The starting design is a 121-residue nanobody (VHH) that sits against a mostly helical surface of the Fe/S biogenesis protein NfuA from Tautonia. Every structure and binding effect described here is a computational prediction, not a measurement.

Target sequence, possibly a single domain: MSQPDPCTSSGPGPDLRARIEEVLDQSVRPELRADGGDVELVGIDDDCIVQIRLSGACQGCSSAAIALTFQIEATVKDRIPEVRFLEPVP

Starting nanobody: QVQLVETGGGSVQAGDSLTLSCAASERIDSFNLMGWYRQVPGKEREPVAALSRDTGRTNYADSVEGRFTISRDNAKNTMYLRMSSLKPEDTAVYYCAAARDPSITRLYDYWGQGTQVTVSS

Structure prediction before any mutation:
Amino acid sequence: MSQPDPCTSSGPGPDLRARIEEVLDQSVRPELRADGGDVELVGIDDDCIVQIRLSGACQGCSSAAIALTFQIEATVKDRIPEVRFLEPVP
Amino acid sequence: QVQLVETGGGSVQAGDSLTLSCAASERIDSFNLMGWYRQVPGKEREPVAALSRDTGRTNYADSVEGRFTISRDNAKNTMYLRMSSLKPEDTAVYYCAAARDPSITRLYDYWGQGTQVTVSS
Repeated sequence: MSQPDPCTSSGPGPDLRARIEEVLDQSVRPELRADGGDVELVGIDDDCIVQIRLSGACQGCSSAAIALTFQIEATVKDRIPEVRFLEPVP
Repeated sequence: QVQLVETGGGSVQAGDSLTLSCAASERIDSFNLMGWYRQVPGKEREPVAALSRDTGRTNYADSVEGRFTISRDNAKNTMYLRMSSLKPEDTAVYYCAAARDPSITRLYDYWGQGTQVTVSS
């Protein structure tokens, strides 16, 4: 039996959004903003899938979201293992 | 120095399928991030697909979701892009890309030379 998802039975805890915002502010946004980009935390669904929106001056930021989301996800999950994965939204 | 070489490009008709290959000069399981990009002349390269080594998860551009599949075969040291239901809008030079230790600000270190895909109506 594979490892169960942390959120499958009860959804995200009440402080999860604030914890994710803190990780983004400390470990993600400085790097993105240095490159002319940014990230918005759009929402967290009942399965602890986190919706983000990438923005900035880079051409094709929706296109960059394909791979960049994986790197942001790795950073967030390192600090907050109950996050299942990140999903980019338009 | 890492080299990536794309093959499998060509001319096909709308609705056809085509599979691109990306052979690497080093073991592909050493790359934490791999992907495909494409470029129409006069436009910026755009990402098409990405594959995370550690999770095995894939992401796709909206325009190709449901039609394209990225995969890898470690034994053959090759990454693939299987393209189905091709449209004239998919006409581009396709590039594979890879990184050992990608970061938020630097996703890919290595790029192939590109292979042309042309889709006629």

Residues are numbered sequentially along each chain, without an antibody numbering scheme. The nanobody's CDR2 gathers around target Ile66 and Phe70, while CDR3 covers target Ala67, Leu68 and Gln71 and reaches Glu31 on another helix. Leu33 of CDR1 meets target Ala67, and framework Pro47 rests against target Ser63 and Ile66. This design is the current lead as the trials begin.

## Trial 1: position 103

With asparagine in place of Ser103 in CDR3, the nanobody ranks worse than the current lead. The serine only grazes target Gln71, and the variant has no reliable pose. So marginal a contact does little to explain the decline.

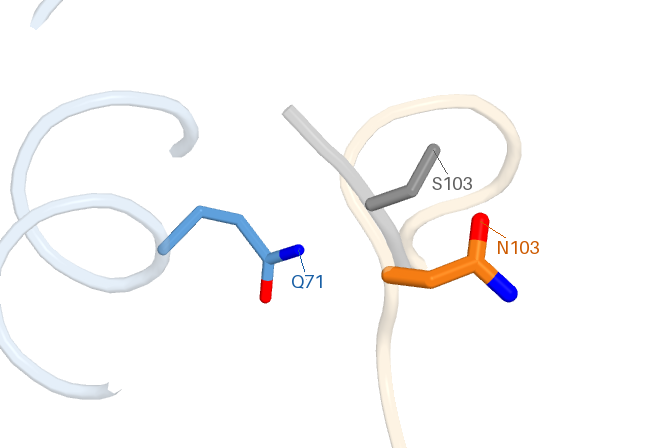
Asparagine in place of Ser103 near Gln71, with the old side chain gray, the new one orange and target residues blue. Each close-up shows one of several predicted models, with close polar atoms joined by dashes; some don't hold up in repeat predictions, and the text doesn't count them.

## Trial 2: position 57

Lysine in place of Arg57 in CDR2 makes a far poorer predicted binder. The arginine lies against target Phe70 and Phe85 and forms a salt bridge with Glu73, whereas the lysine variant cannot be placed with confidence. Lysine keeps the charge, so the flat guanidinium group, suited to both aromatic rings and carboxylates, probably matters.

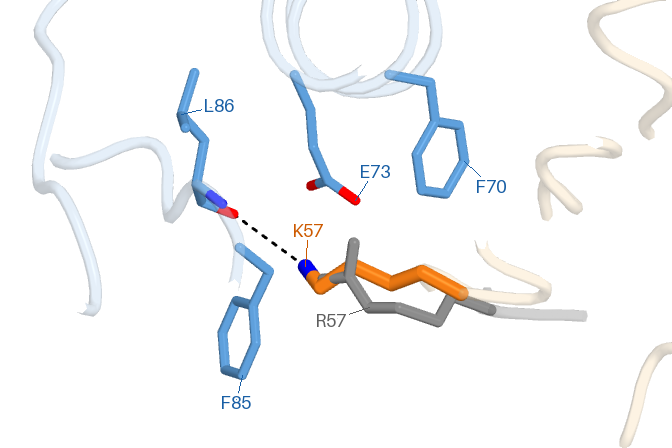
Lysine in place of Arg57, with target Phe70, Glu73, Phe85 and Leu86.

## Trial 3: position 57

With tyrosine in place of Arg57, the modelled interface deteriorates sharply. No dependable pose emerges. A ring could in principle lie against the target's phenylalanines, but it cannot form a salt bridge with Glu73. Apparently neither flatness nor charge suffices alone.

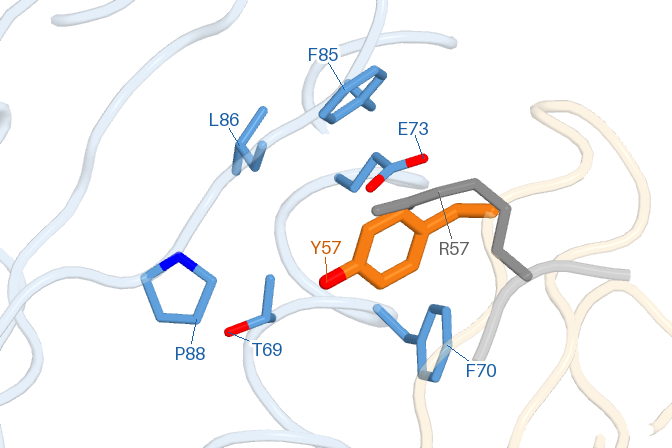
Tyrosine in place of Arg57, with target Phe70, Glu73 and Phe85 among the residues drawn.

## Trial 4: position 59

Valine in place of Asn59 in CDR2 is predicted to bind far worse. The asparagine touches target Ile66 and Phe70 and hydrogen-bonds to the Ile66 backbone. Valine has no polar side-chain group to make that bond, which may be why the variant's placement is uncertain.

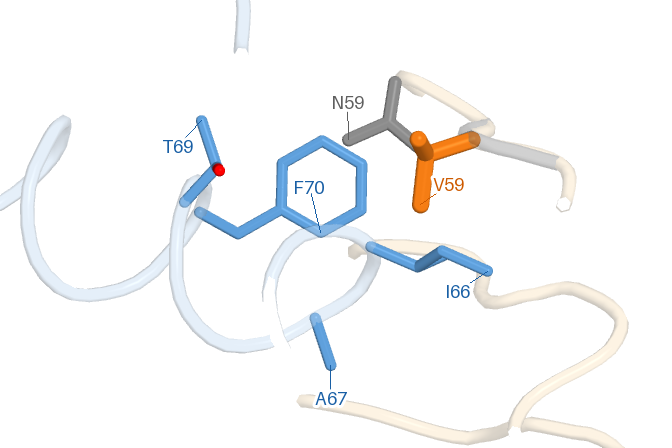
Valine in place of Asn59, laid onto the earlier design's pose beside target Ile66 and Phe70.

## Trial 5: positions 51, 52 and 105

Phenylalanine in place of Leu51 and arginine in place of Ser52, both in CDR2, join serine in place of Thr105 in CDR3, and the design ranks about the same. Position 51 still only brushes target Phe70. Arg52 keeps the serine's contact with that ring and adds a hydrogen bond to target Gln71, while Ser105 stays against Glu31. The binder's Ile104, however, loses target Leu68. Gain and loss may cancel, and the current lead stays.

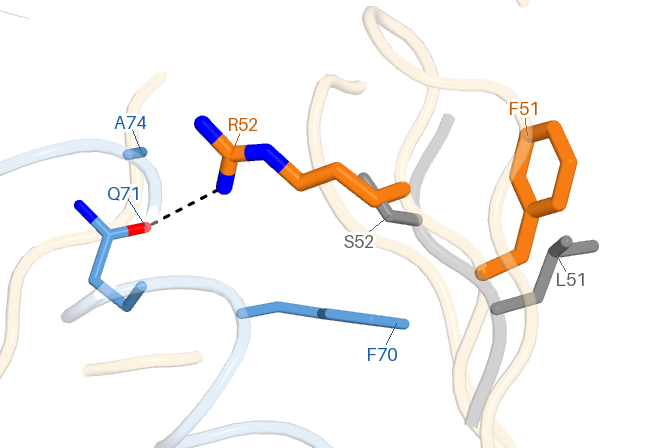
Arginine in place of Ser52 and phenylalanine in place of Leu51, with target Phe70, Gln71 and Ala74.

## Trial 6: position 107

Isoleucine in place of Leu107 in CDR3 underperforms in silico. Leucine nestles against target Ala67, Leu68 and Gln71, but its isomer yields no trustworthy pose. Since the two are similarly hydrophobic, branching next to the backbone is a plausible cause.

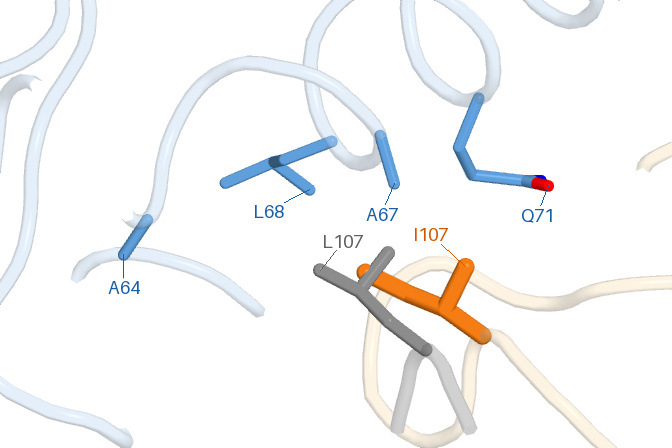
Isoleucine in place of Leu107, with target Ala64, Ala67, Leu68 and Gln71.

## Trial 7: positions 50, 57 and 59

This CDR2 variant has lysine in place of Ala50, asparagine in place of Arg57 and valine in place of Asn59, and it ranks far worse. Its pose is unresolved. The substitutions put a long, charged side chain where alanine meets target Ile66, Ala67 and Phe70, and remove the groups that bond to Glu73 and the Ile66 backbone. Val59 is damaging even alone, so the other shares are unknown.

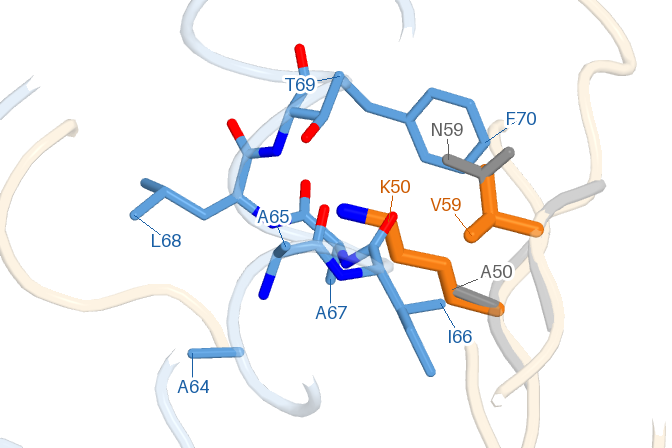
Lysine in place of Ala50 and valine in place of Asn59, laid onto the earlier design's pose near target Ile66, Ala67 and Phe70.

## Trial 8: position 50

Asparagine in place of Ala50 gives a poorer predicted binder. Alanine's methyl group fits among target Ile66, Ala67 and Phe70, and the variant finds no convincing pose. A larger, polar amide probably suits this close, nonpolar spot badly.

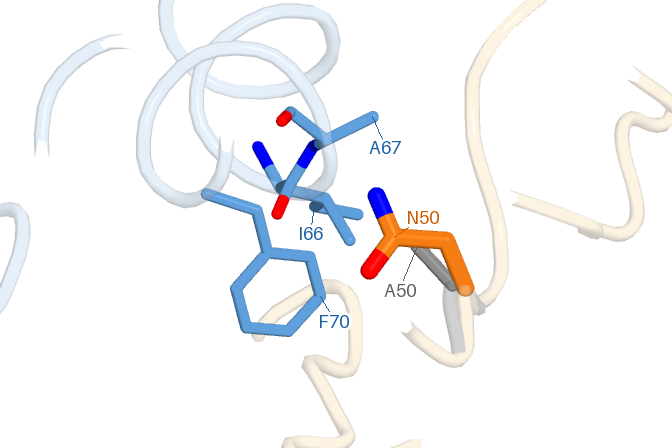
Asparagine in place of Ala50, laid onto the earlier design's pose with target Ile66, Ala67 and Phe70.

## Trial 9: positions 101, 103 and 107

CDR3 receives phenylalanine in place of Asp101, asparagine in place of Ser103 and tyrosine in place of Leu107, and the modelled interface improves greatly. Tyr107 retains leucine's contacts with target Ala67, Leu68 and Gln71, and both it and Asn103 now hydrogen-bond to Gln71 through their backbones. Phe101 just skims Gln71, where the aspartate had no steady contact.

Other binder residues adjust. Pro102 gives up its backbone hydrogen bond and packing with target Gln71 and meets Ala74, Leu33 gains Phe70 and Gln71, and Ala50 loses Ala67. This suggests that the loop resettles around the glutamine. No single substitution can be credited, and Asn103 alone ranked worse. All three are carried forward in what becomes the current lead.

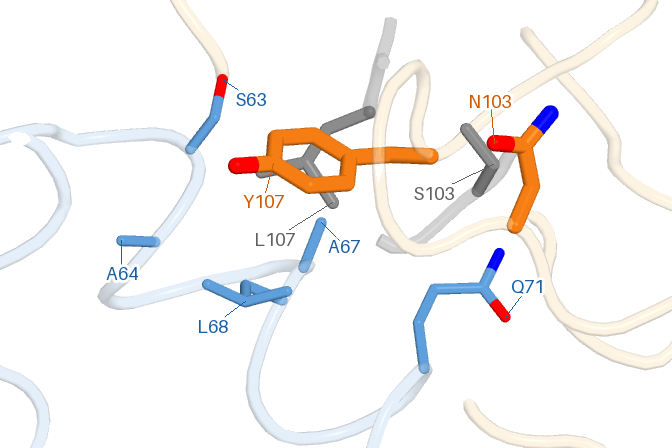
Tyrosine in place of Leu107 and asparagine in place of Ser103, with target Ala67, Leu68 and Gln71 among the residues drawn.

## Trial 10: position 52

Methionine in place of Ser52 ranks far worse than the current lead. Serine sits against target Phe70, and the variant has no well-defined pose. Size alone is a doubtful explanation, since arginine was accommodated here in an earlier combination. The loss of a polar group may matter.

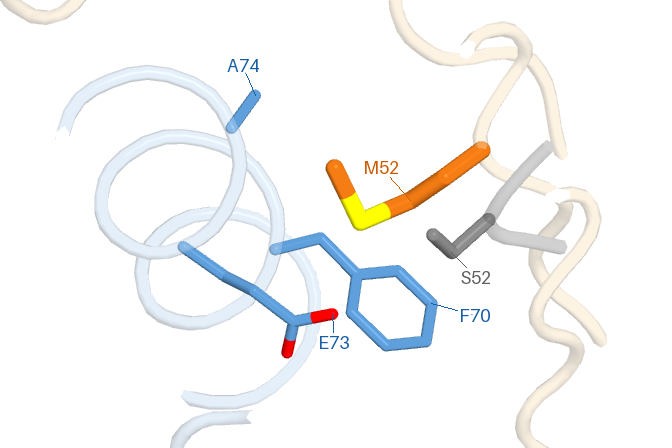
Methionine in place of Ser52, with target Phe70, Glu73 and Ala74.

## Trial 11: position 50

With tyrosine in place of Ala50, the nanobody is predicted to bind far worse. The alanine touches target Ile66 and Phe70, while the variant cannot be positioned reliably. Together with the asparagine result, this suggests there is little room to spare.

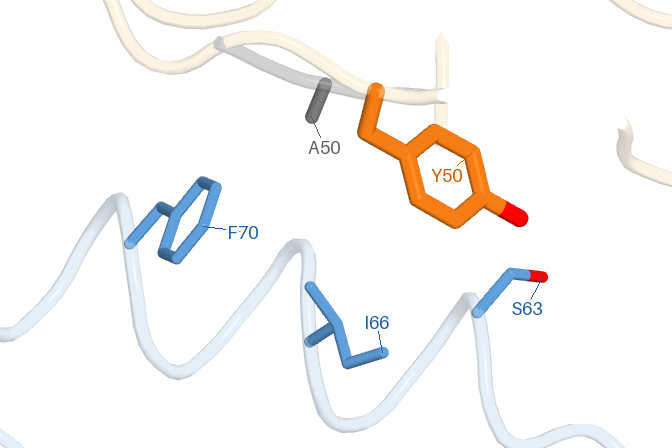
Tyrosine in place of Ala50, with target Ser63, Ile66 and Phe70.

## Trial 12: positions 57, 59 and 102

Glycine in place of Arg57, aspartate in place of Asn59 and isoleucine in place of Pro102 together underperform badly in silico. No credible pose remains. Glycine has no side chain to lay against target Phe70 and Phe85, aspartate lacks the amide that can donate a hydrogen bond to the Ile66 backbone, and isoleucine replaces a rigid ring beside Ala74 and Thr75. Any of these could contribute.

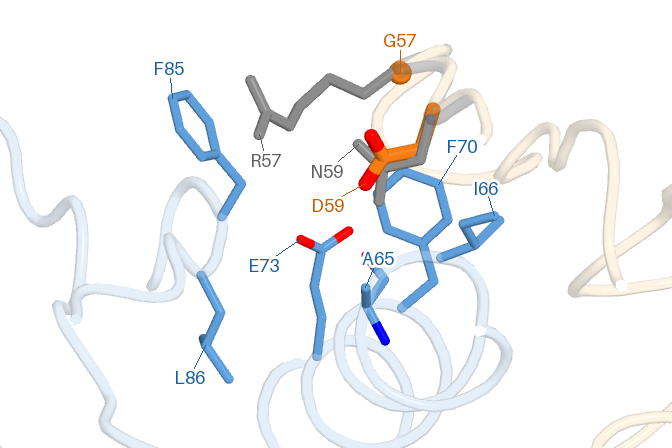
Aspartate in place of Asn59 and glycine in place of Arg57, laid onto the earlier design's pose near target Ile66, Phe70, Glu73 and Phe85.

## Trial 13: positions 54, 59 and 102

Serine in place of Asp54 in CDR2, aspartate in place of Asn59 and arginine in place of Pro102 make a far poorer predicted binder. Asp59 still touches target Ile66 and Phe70 but loses the backbone hydrogen bond, as expected if an amide donor is needed. Arg102 leaves target Ala74 and Thr75 and merely grazes Asp78, while position 54 trades a faint contact with Lys77 for one with Ala74. The binder's Tyr107 also loses target Ala67.

A new bond from the binder's Ile104 backbone to target Glu31, and a contact from Thr105 to target Asp35, apparently do not compensate.

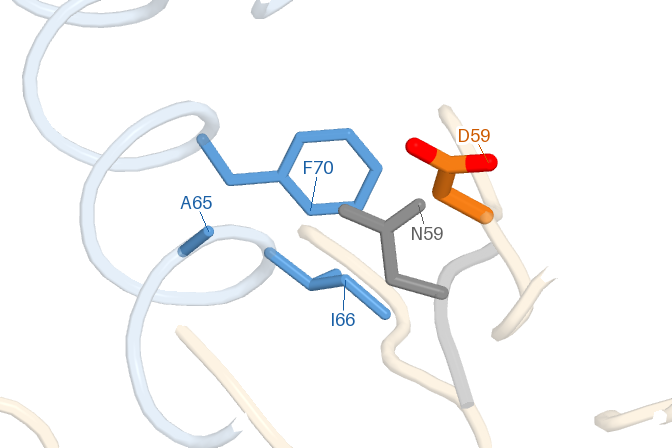
Aspartate in place of Asn59, with target Ala65, Ile66 and Phe70.

## Trial 14: positions 102, 103 and 107

With isoleucine in place of Pro102, leucine in place of Asn103 and glutamate in place of Tyr107, the design ranks far worse. Its placement is too uncertain to show new contacts. Glutamate brings a charge to the nonpolar patch at target Ala67 and Leu68, and the other substitutions may disturb the loop's fit against Gln71, Ala74 and Thr75. Their effects cannot be separated.

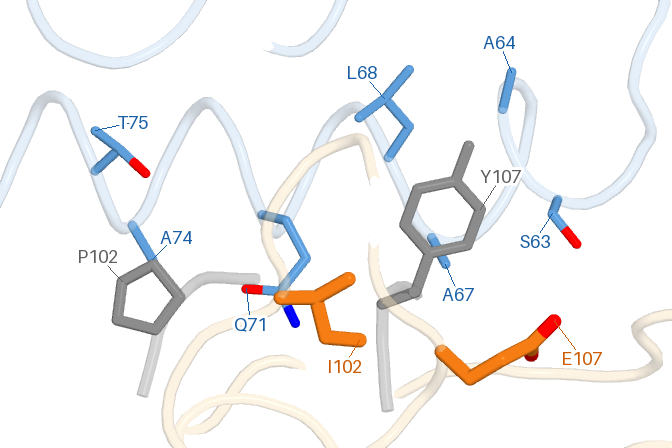
Isoleucine in place of Pro102 and glutamate in place of Tyr107, laid onto the earlier design's pose near target Ala67, Leu68, Gln71, Ala74 and Thr75.

## Trial 15: positions 33, 103 and 104

Phenylalanine in place of Leu33, glycine in place of Asn103 and leucine in place of Ile104 cause the modelled interface to deteriorate severely. In the current lead all three positions meet target Gln71, with Leu33 also touching Phe70 and Ile104 reaching target Glu31, Leu32 and Ile72. The variant has no settled pose. Altered shapes and a more flexible backbone could each loosen the fit.

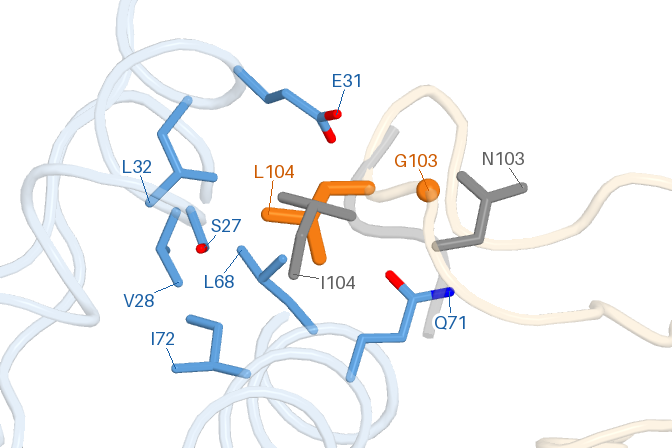
Leucine in place of Ile104 and glycine in place of Asn103, with target Glu31, Leu32, Gln71 and Ile72 among the residues drawn.

## Trial 16: position 107

Proline in place of Tyr107 is predicted to bind worse. The backbone hydrogen bond to target Gln71 survives, but the packing against Ala67, Leu68 and Gln71 disappears. Proline is presumably too compact to cover that patch.

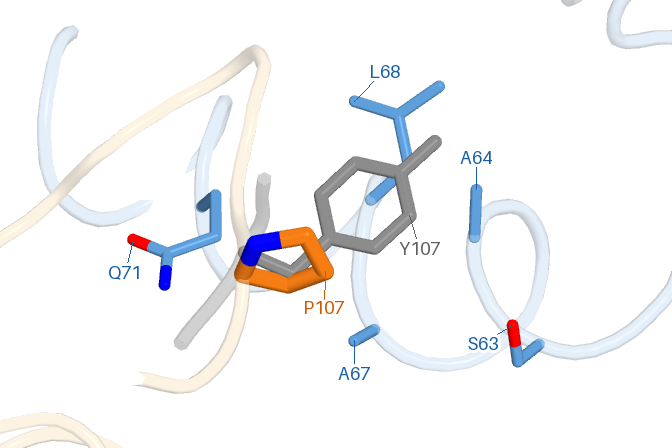
Proline in place of Tyr107, with target Ala67, Leu68 and Gln71 among the residues drawn.

## Trial 17: position 57

Tyrosine in place of Arg57, this time on the current lead with its altered CDR3, ranks far worse. The arginine lies against target Phe70 and Phe85, and the variant has no reliable pose. The changes in CDR3 apparently do not make arginine dispensable.

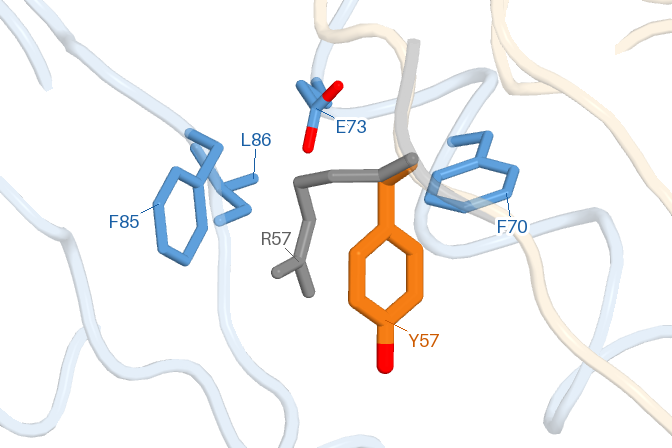
Tyrosine in place of Arg57, laid onto the earlier design's pose with target Phe70, Glu73, Phe85 and Leu86.

## Trial 18: position 32

Histidine in place of the binder's Asn32 in CDR1 outperforms the current lead in silico. It keeps asparagine's hydrogen bond to target Gln71 and adds contact with Ala74. The imidazole ring probably helps by offering a broader surface while remaining able to hydrogen-bond. His32 is carried forward, and this design becomes the current lead.

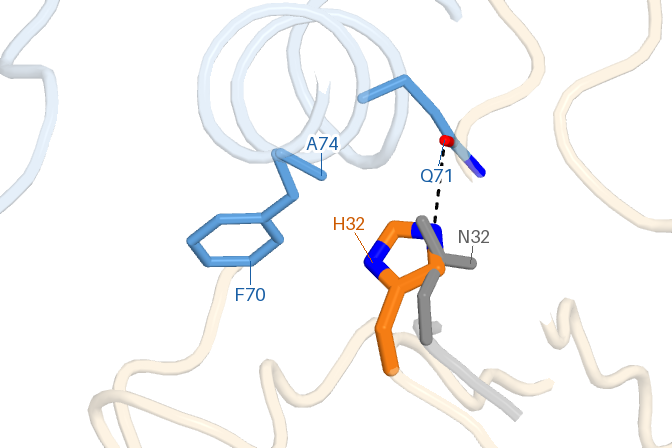
Histidine in place of Asn32, with target Phe70, Gln71 and Ala74.

## Trial 19: position 107

Lysine in place of Tyr107 gives a far poorer predicted binder. Like proline, it keeps the backbone hydrogen bond to target Gln71 but loses the packing against Ala67, Leu68 and Gln71. The binder's Ile104 gains target Val28, to no net benefit. A flexible, charged chain seems a poor cover for this largely nonpolar patch.

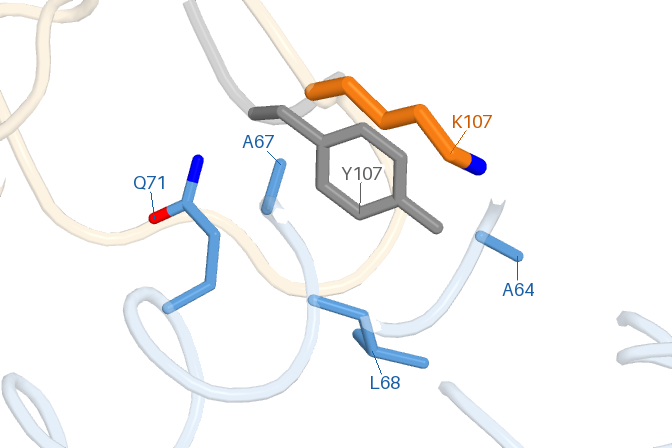
Lysine in place of Tyr107, with target Ala64, Ala67, Leu68 and Gln71.

## The resulting design and its target

The best design overall comes from trial 18 and differs from the start by His32, Phe101, Asn103 and Tyr107. It ranks far better than the starting nanobody, and its predicted interface is moderately confident.

Final nanobody: QVQLVETGGGSVQAGDSLTLSCAASERIDSFHLMGWYRQVPGKEREPVAALSRDTGRTNYADSVEGRFTISRDNAKNTMYLRMSSLKPEDTAVYYCAAARFPNITRYYDYWGQGTQVTVSS

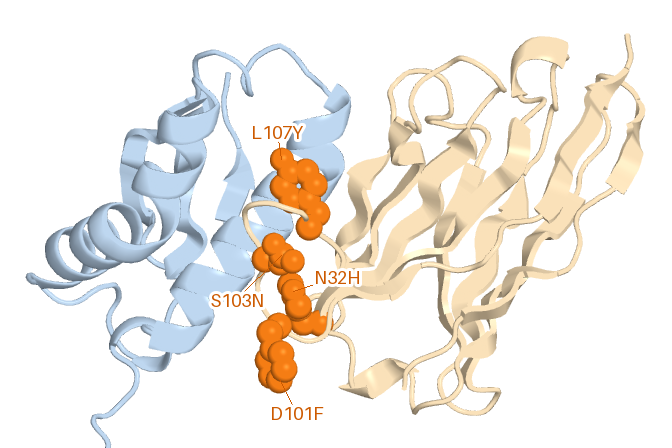
The whole final complex, with the target pale blue, the binder pale orange and the side chains that differ from the start as orange spheres.

The predictions favor a binder that surrounds target Phe70 and Gln71. On the Phe70 side they favor a small alanine at binder position 50, serine over methionine at 52, and asparagine at 59 to bond with the target's Ile66 backbone. At 57 they favor arginine, which in the final model meets target Phe70 and Phe85, pairs with Glu73 and hydrogen-bonds to the Leu86 backbone.

Around target Gln71, they favor hydrogen bonds from the binder's His32 and from the CDR3 backbone at 103 and 107. Tyrosine at 107, introduced together with Phe101 and Asn103, covers target Ala67 and Leu68. The binder's Leu33, Pro102 and Ile104 supply further nonpolar contact, though none was varied alone.

The predictions disfavor added bulk at binder position 50, lysine or tyrosine at 57, loss of the amide at 59, and isoleucine, proline or a charged side chain at 107. At that position, keeping the backbone hydrogen bond appears insufficient unless the side chain also fits the target's surface.